# Fitting a minibinder to a HmuY-like protein

The surface this binder covers has two parts: a largely hydrophobic helix at the target's N-terminus, and a patch of loops and strands where aromatic side chains lie beside arginines. The target is a heme-binding HmuY-like protein from Pedobacter, and the binder is a three-helix design of 90 residues.

Target sequence: MKMKFLKLTFAIATLAILGTACKKEAVQPDNKLALQNATAVIAVDSTEAGVVTNSSTSPTSWTAVGYDLLNNVVASSGNQVNFDSNFNGNITIAGTNSLGYYDSPSVTNVTGITLTAVSSVTLGAISTLGSNTATVVGWYNYDRVNRTITPVAQRYAVVGNGSTIAGSTRLYVVQLDGVTTSGTYNTTVNFHIKRLK

Starting binder: SNEEESEEIIEEIFEVIDKILELAFKIKLRGSHTKSEVEELEKLHEKLKNLLKDYMFVNANSKDPDKKKFIELVHEFIKIAEEIIDELKQ

The two are predicted to dock like this:
Amino acid sequence: MKMKFLKLTFAIATLAILGTACKKEAVQPDNKLALQNATAVIAVDSTEAGVVTNSSTSPTSWTAVGYDLLNNVVASSGNQVNFDSNFNGNITIAGTNSLGYYDSPSVTNVTGITLTAVSSVTLGAISTLGSNTATVVGWYNYDRVNRTITPVAQRYAVVGNGSTIAGSTRLYVVQLDGVTTSGTYNTTVNFHIKRLK
Amino acid sequence: SNEEESEEIIEEIFEVIDKILELAFKIKLRGSHTKSEVEELEKLHEKLKNLLKDYMFVNANSKDPDKKKFIELVHEFIKIAEEIIDELKQ
């Protein structure tokens, strides 16, 4: 990496000399967090669509966006999870909540996931679901050929309001629908939430 | 592996950077440009933006500060290239 930095720094300097003087403007992250008015909580066994957007002008300012699954809103407090990392594509535990994942043998839509099915298996605790690799369980694959995020089929994030999923009094399943980008650093994360208890 | 794919993307990034520099240098030395040269710069610029996106997604699980710095530097190059292209199109 060190030789790559030197080469890249030289390339930047060379290009700046060849063109008009480029001003180094530190563009501050412009992350919009919309705090919504209180709404009715998601009812048990109901499913709702959720969305997170990030309108950053910086490729490294992926400010975590808190999400209150109970109220289905972006929230900086009372959220059970954050959407974070590059393009905000990772779902990560917030506070004293818990996260696991459930791989359904047959159910392809979050509306079909039941409390009975999730409760019948022991879910290992994890801190985040992001990019799926050979060694790290995630909830999306990046297809470089088509530049698409492909959700891992039949994989559902399971979120509890307690420090363990088993000990939680409220449970949610979250299915990633997709991560879409526009320009270089604008992202939209679409998902569906089903409340199980 | 993700690290092998990450290194392949880095190699592709430098290949595109080298092509942009070569073409920009040619234009500067000659003191003039053609529409075809501007179109090639635009194509290379778009390709570089797409490669940076690839790099960011492949490294989405990483907290390595060197990868963050690499992303920042490639972004800076992309910005300067964009300004050059915009000026040439005027």

All structures and outcomes here come from computational prediction, with nothing measured. Each trial is compared with the current lead, the best design so far, and its replacements are carried forward only if they improve on it.

## Along the target helix and the neighboring loops

Trial 1. L21F enlarges a leucine in binder helix 1 that touches target A11, T14 and L15. Is the variant predicted to bind more poorly than the starting design?

Prediction: No, about equally. The phenylalanine keeps only T14, and binder V74 loses target L8, so the exact packing here seems adjustable.

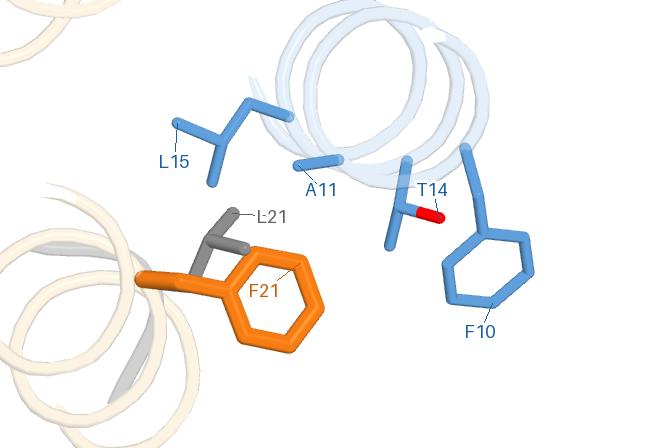
L21F near target F10, A11, T14 and L15, with the old side chain gray, the new one orange and target residues blue. Here and below, any dashes link polar atoms that lie close in one sampled model; only those that persist from model to model count as bonds in the text.

Trial 2. E76M removes the charge from a helix 3 residue lying against target I12. What would you anticipate for binding?

Prediction: Essentially no change. Methionine also meets I12, while binder M56 loses its packing against target N86. A greasier partner for I12 brings no evident benefit.

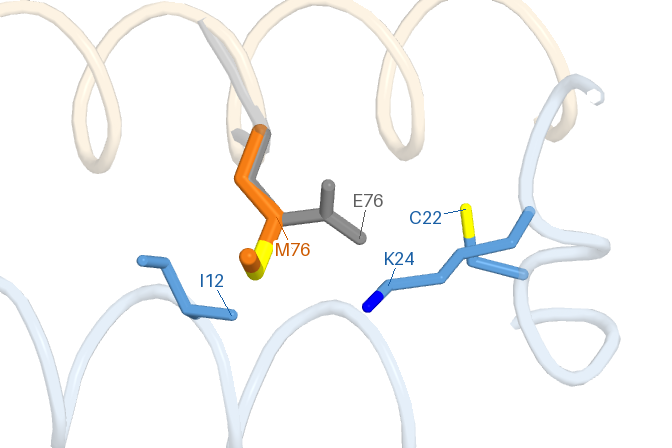
E76M beside target I12, C22 and K24.

Trial 3. E5R reverses a charge in helix 1, where the glutamate grazes target R144, and L52V shortens a helix 2 leucine that brushes target Y185. Is the pair harmful or helpful?

Prediction: Very harmful, apparently. Neither new residue holds a lasting contact with the target, and such faint losses hardly explain the drop. Repulsion from R144 or valine's poor suitability for helices could contribute, but the two effects cannot be separated.

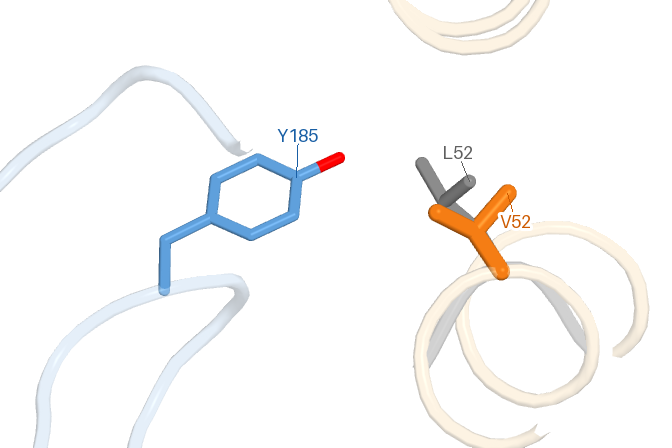
L52V beside target Y185.

Trial 4. F57Y adds a hydroxyl to a helix 2 ring nestled among target F87, Y142, I149 and T181. Does it make the modelled binder stickier?

Prediction: No, about equally sticky. Tyrosine keeps all those neighbors except T181, suggesting that this hydrophobic pocket treats the two rings much alike.

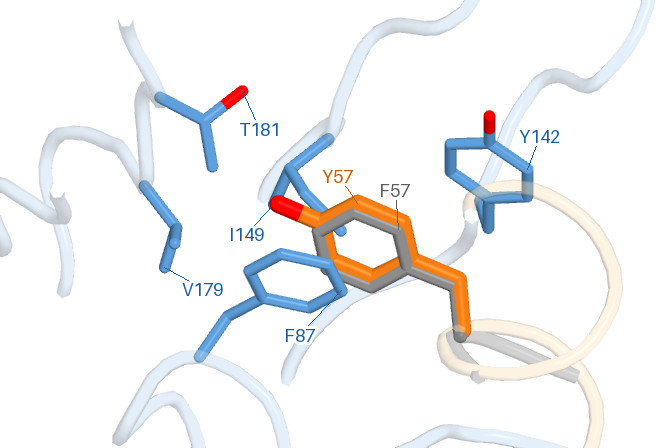
F57Y among target F87, Y142, I149, V179 and T181.

Trial 5. E5D shortens the helix 1 glutamate at the fringe of target R144. Is this variant expected to be a poorer binder than the current lead?

Prediction: No, an equivalent one. Aspartate keeps the charge but makes no persistent contact, and binder M56 loses its packing against target N86. The glancing touch on R144 seems dispensable.

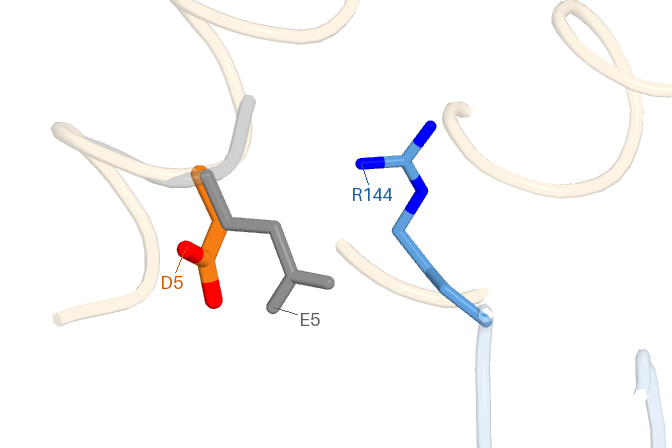
E5D beside target R144.

Trial 6. H75N replaces a helix 3 histidine that rests against target P59 and Y185 and hydrogen-bonds to the latter. What outcome would you expect?

Prediction: Much the same binding. Asparagine preserves both the packing and the hydrogen bond, which probably lets it stand in for the ring.

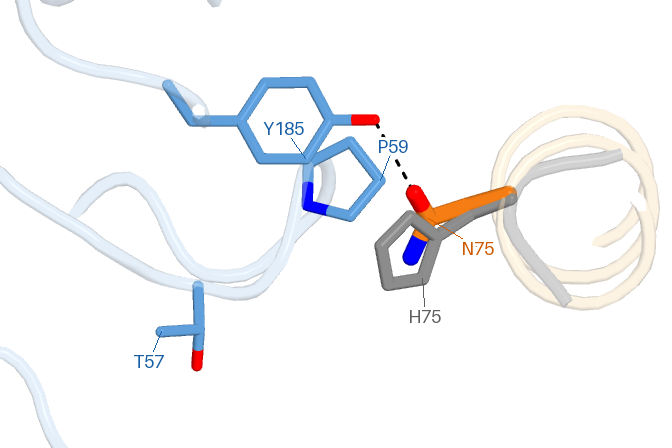
H75N with target T57, P59 and Y185.

Trial 7. F57L puts leucine in place of the helix 2 ring that contacts target F87, Y142, I149 and T181. Does it harm or help?

Prediction: It appears to help, and F57L joins the current lead. Leucine gives up T181 and retains the rest. A smaller, nonaromatic side chain may settle into the pocket more comfortably than phenylalanine or tyrosine.

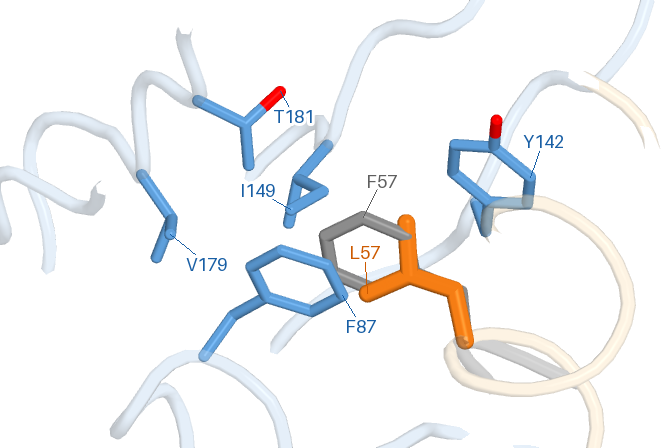
F57L among target F87, Y142, I149, V179 and T181.

## The binder's N-terminal end and the faces of helices 1 and 3

Trial 8. N2V replaces an asparagine at the start of helix 1 that leans on target T133. Is the binder predicted to become stickier?

Prediction: Yes, stickier, and N2V is kept. Valine touches the same threonine. A nonpolar side chain may suit its methyl group better, though no new contact accounts for the gain.

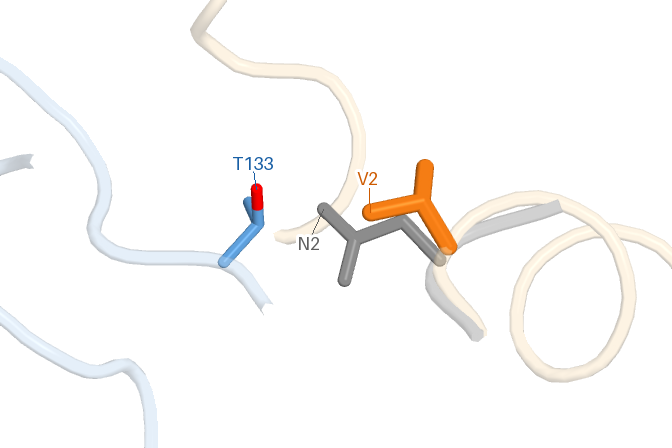
N2V beside target T133.

Trial 9. F25L changes a helix 1 residue touching target L18, and I71M changes a helix 3 residue against target P59 and T60. Is the variant a poorer predicted binder than the current lead?

Prediction: No, a better one, and both replacements carry forward. Each keeps its partners. Binder L52 gains target P59, while binder N61 and H75 lose hydrogen bonds to target N90 and the T57 backbone, respectively. The binder may sit better against the loop containing P59, but neither replacement can be credited alone.

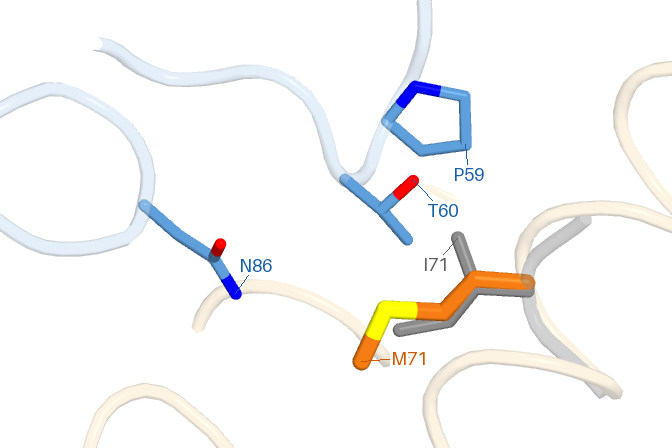
I71M with target P59, T60 and N86.

Trial 10. E5W and I10W put tryptophans into helix 1, where the glutamate now rests against target R144 and the isoleucine against target K4. What would you anticipate?

Prediction: A decline. Binder W5 only skims target Y142, while W10 spreads over target M1, K4 and F5. Helix 2 contacts shift too: among other changes, binder V58 gains target Y142, D54 loses its packing there, and L52 loses target P59. The added bulk or the missing acid near R144 may unsettle the fit.

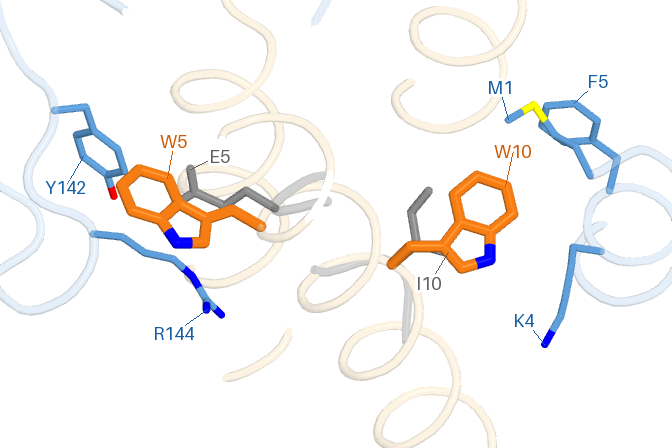
I10W and E5W with target M1, K4, F5, Y142 and R144.

## The target helix and the loop beyond it

Trial 11. E87I replaces a glutamate near the end of helix 3 that touches and hydrogen-bonds to target T20. Is it harmful or helpful?

Prediction: Neither, apparently. Isoleucine meets target C22 instead, perhaps trading a polar contact for a nonpolar one of similar worth.

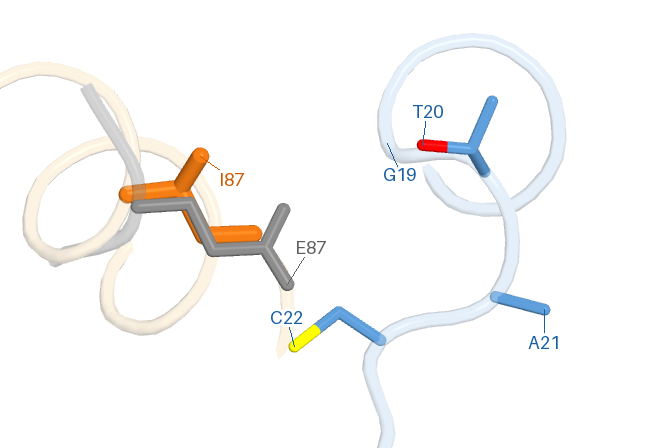
E87I near target G19, T20, A21 and C22.

Trial 12. K28M swaps out a helix 1 lysine lying against target L18. Should we expect a stickier binder?

Prediction: No, one about as sticky. Methionine keeps the contact, for which the lysine's hydrocarbon stem is probably enough.

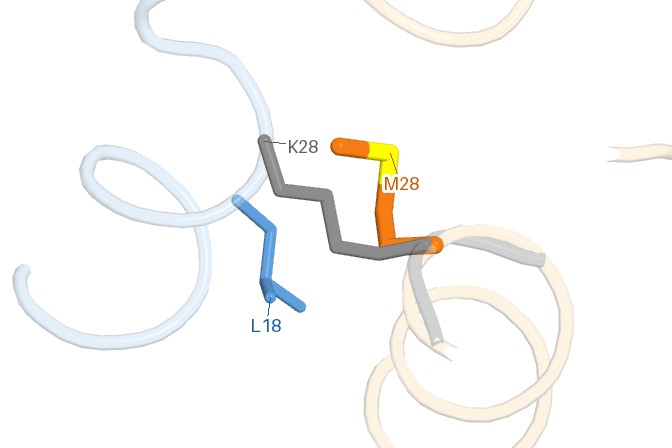
K28M beside target L18.

Trial 13. L73F enlarges a helix 3 leucine set among target F5, L8 and I12. Is the variant computed to bind more poorly than the current lead?

Prediction: No, comparably. Phenylalanine has the same neighbors, so this hydrophobic face seems to have room for either shape.

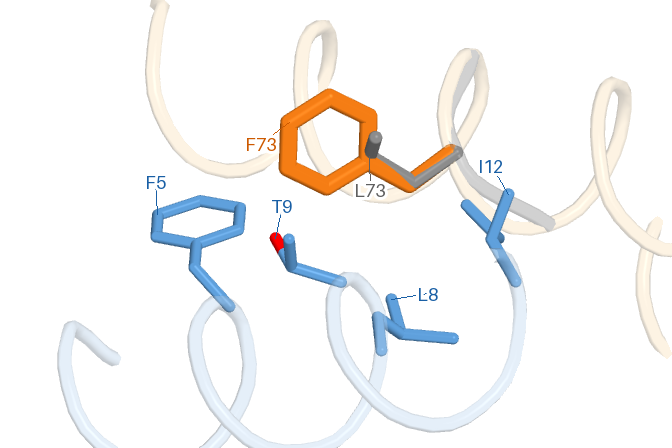
L73F with target F5, L8, T9 and I12.

Trial 14. In helix 3, I80V trims a residue touching target L15 and A16, and E87G removes the side chain hydrogen-bonded to target T20. What would you expect for binding?

Prediction: Essentially no change. Valine keeps both partners, glycine has no stable contact, and binder I20 picks up target L15. The T20 bond appears expendable in this combination.

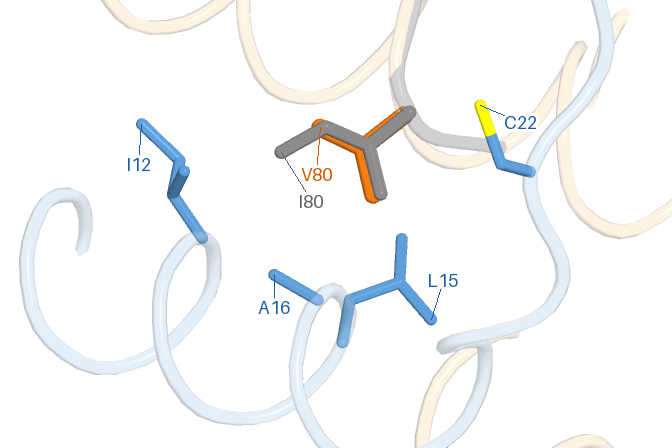
I80V near target I12, L15, A16 and C22.

Trial 15. L25K puts a charge where a helix 1 leucine meets target L18, and E87G again removes the glutamate bonded to target T20. Do they harm or help?

Prediction: Neither, it seems. Glycine loses hold of the target, while lysine still reaches L18, presumably through its hydrocarbon stem.

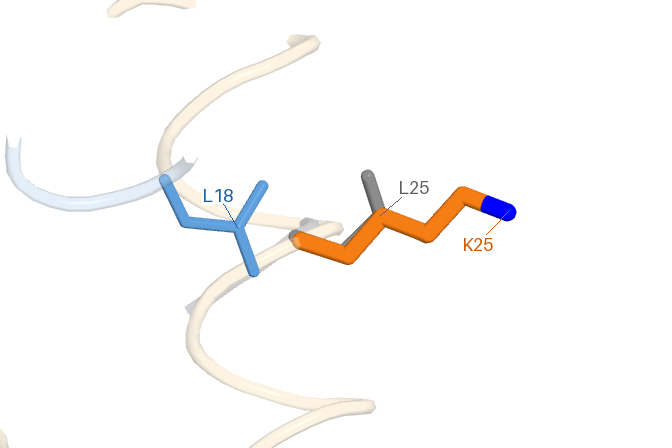
L25K beside target L18.

Trial 16. L21K introduces lysine where a helix 1 leucine contacts target A11, T14 and L15. Does it make the modelled binder stickier?

Prediction: No, about equally sticky. Lysine retains only A11, but binder I20 gains target L15, which may offset the loss.

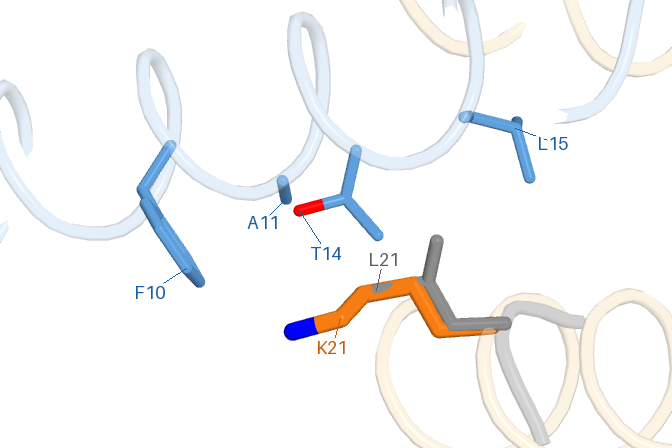
L21K near target F10, A11, T14 and L15.

## The hydrophobic pocket and binder helix 3

Trial 17. L57F restores the ring where a helix 2 leucine touches target F87, Y142 and I149. Alongside it, E83G removes a helix 3 glutamate that grazes target A21 through K24. Is the variant predicted to be poorer than the current lead?

Prediction: Yes, a poorer binder. Phenylalanine adds target Y140 and T181 to leucine's contacts, while binder E5 loses target R144. The result agrees with the earlier preference for leucine, though glycine may also weaken helix 3.

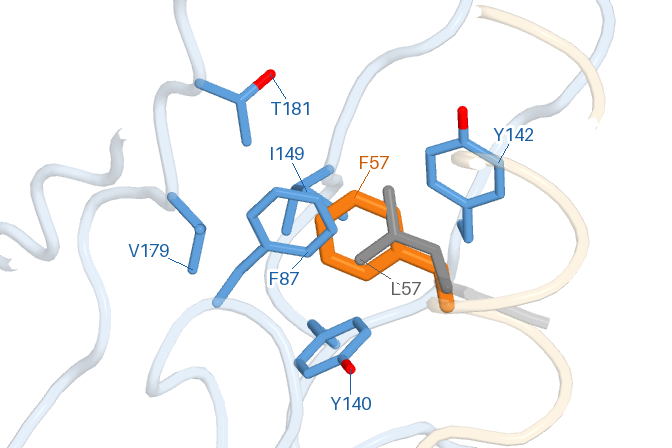
L57F among target F87, Y140, Y142, I149, V179 and T181.

Trial 18. I80Y places a ring where a helix 3 isoleucine meets target L15 and A16. What outcome would you anticipate?

Prediction: Little or no change. Tyrosine keeps both and also reaches target I12 and K23, so wider contact alone does not seem to be enough.

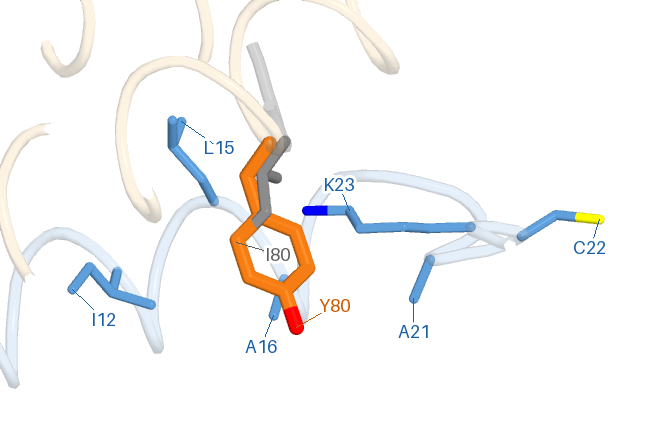
I80Y with target I12, L15, A16, A21, C22 and K23.

## The whole interface

The best design comes from trial 9. It carries N2V, F25L, F57L and I71M, and is predicted to bind far better than the start, with a confidently modelled interface.

Final binder: SVEEESEEIIEEIFEVIDKILELALKIKLRGSHTKSEVEELEKLHEKLKNLLKDYMLVNANSKDPDKKKFMELVHEFIKIAEEIIDELKQ

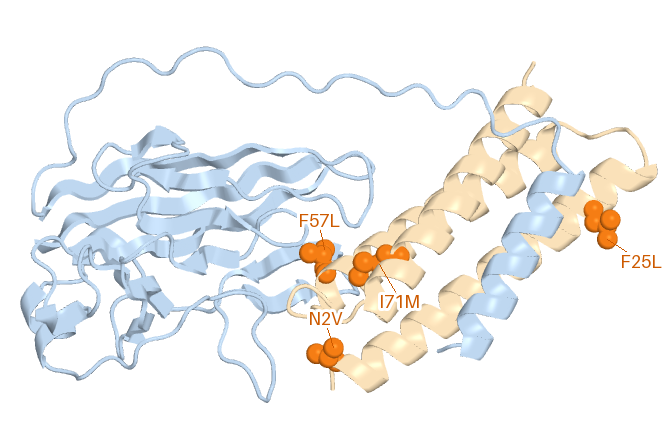
The final complex, with the target pale blue, the binder pale orange and side chains that differ from the start as orange spheres.

What does this target want from a binder? The predictions favor leucine over an aromatic ring at binder position 57, facing target F87, Y142 and I149. They also favor valine over asparagine at position 2, and L25 together with M71.

In the model, binder F14, F70, L73, F77, I80 and I84 form a hydrophobic bed for the target helix, and M56 fits among target P59, W62, F87 and Y185. Binder E7 pairs with target K4, E12 with R144, and D54 with R144 and R147. Most of these binder positions go untested, so their importance is inferred from structure. Positions 21, 28, 73, 75, 76, 80 and 87 tolerate the replacements tried, without gain.

The predictions argue against E5R with L52V, tryptophans at both 5 and 10, and a restored F57 with glycine at 83. Keeping an acid at position 5 and leucine at 52 is the cautious choice, and a comfortable fit appears to count for more than added bulk.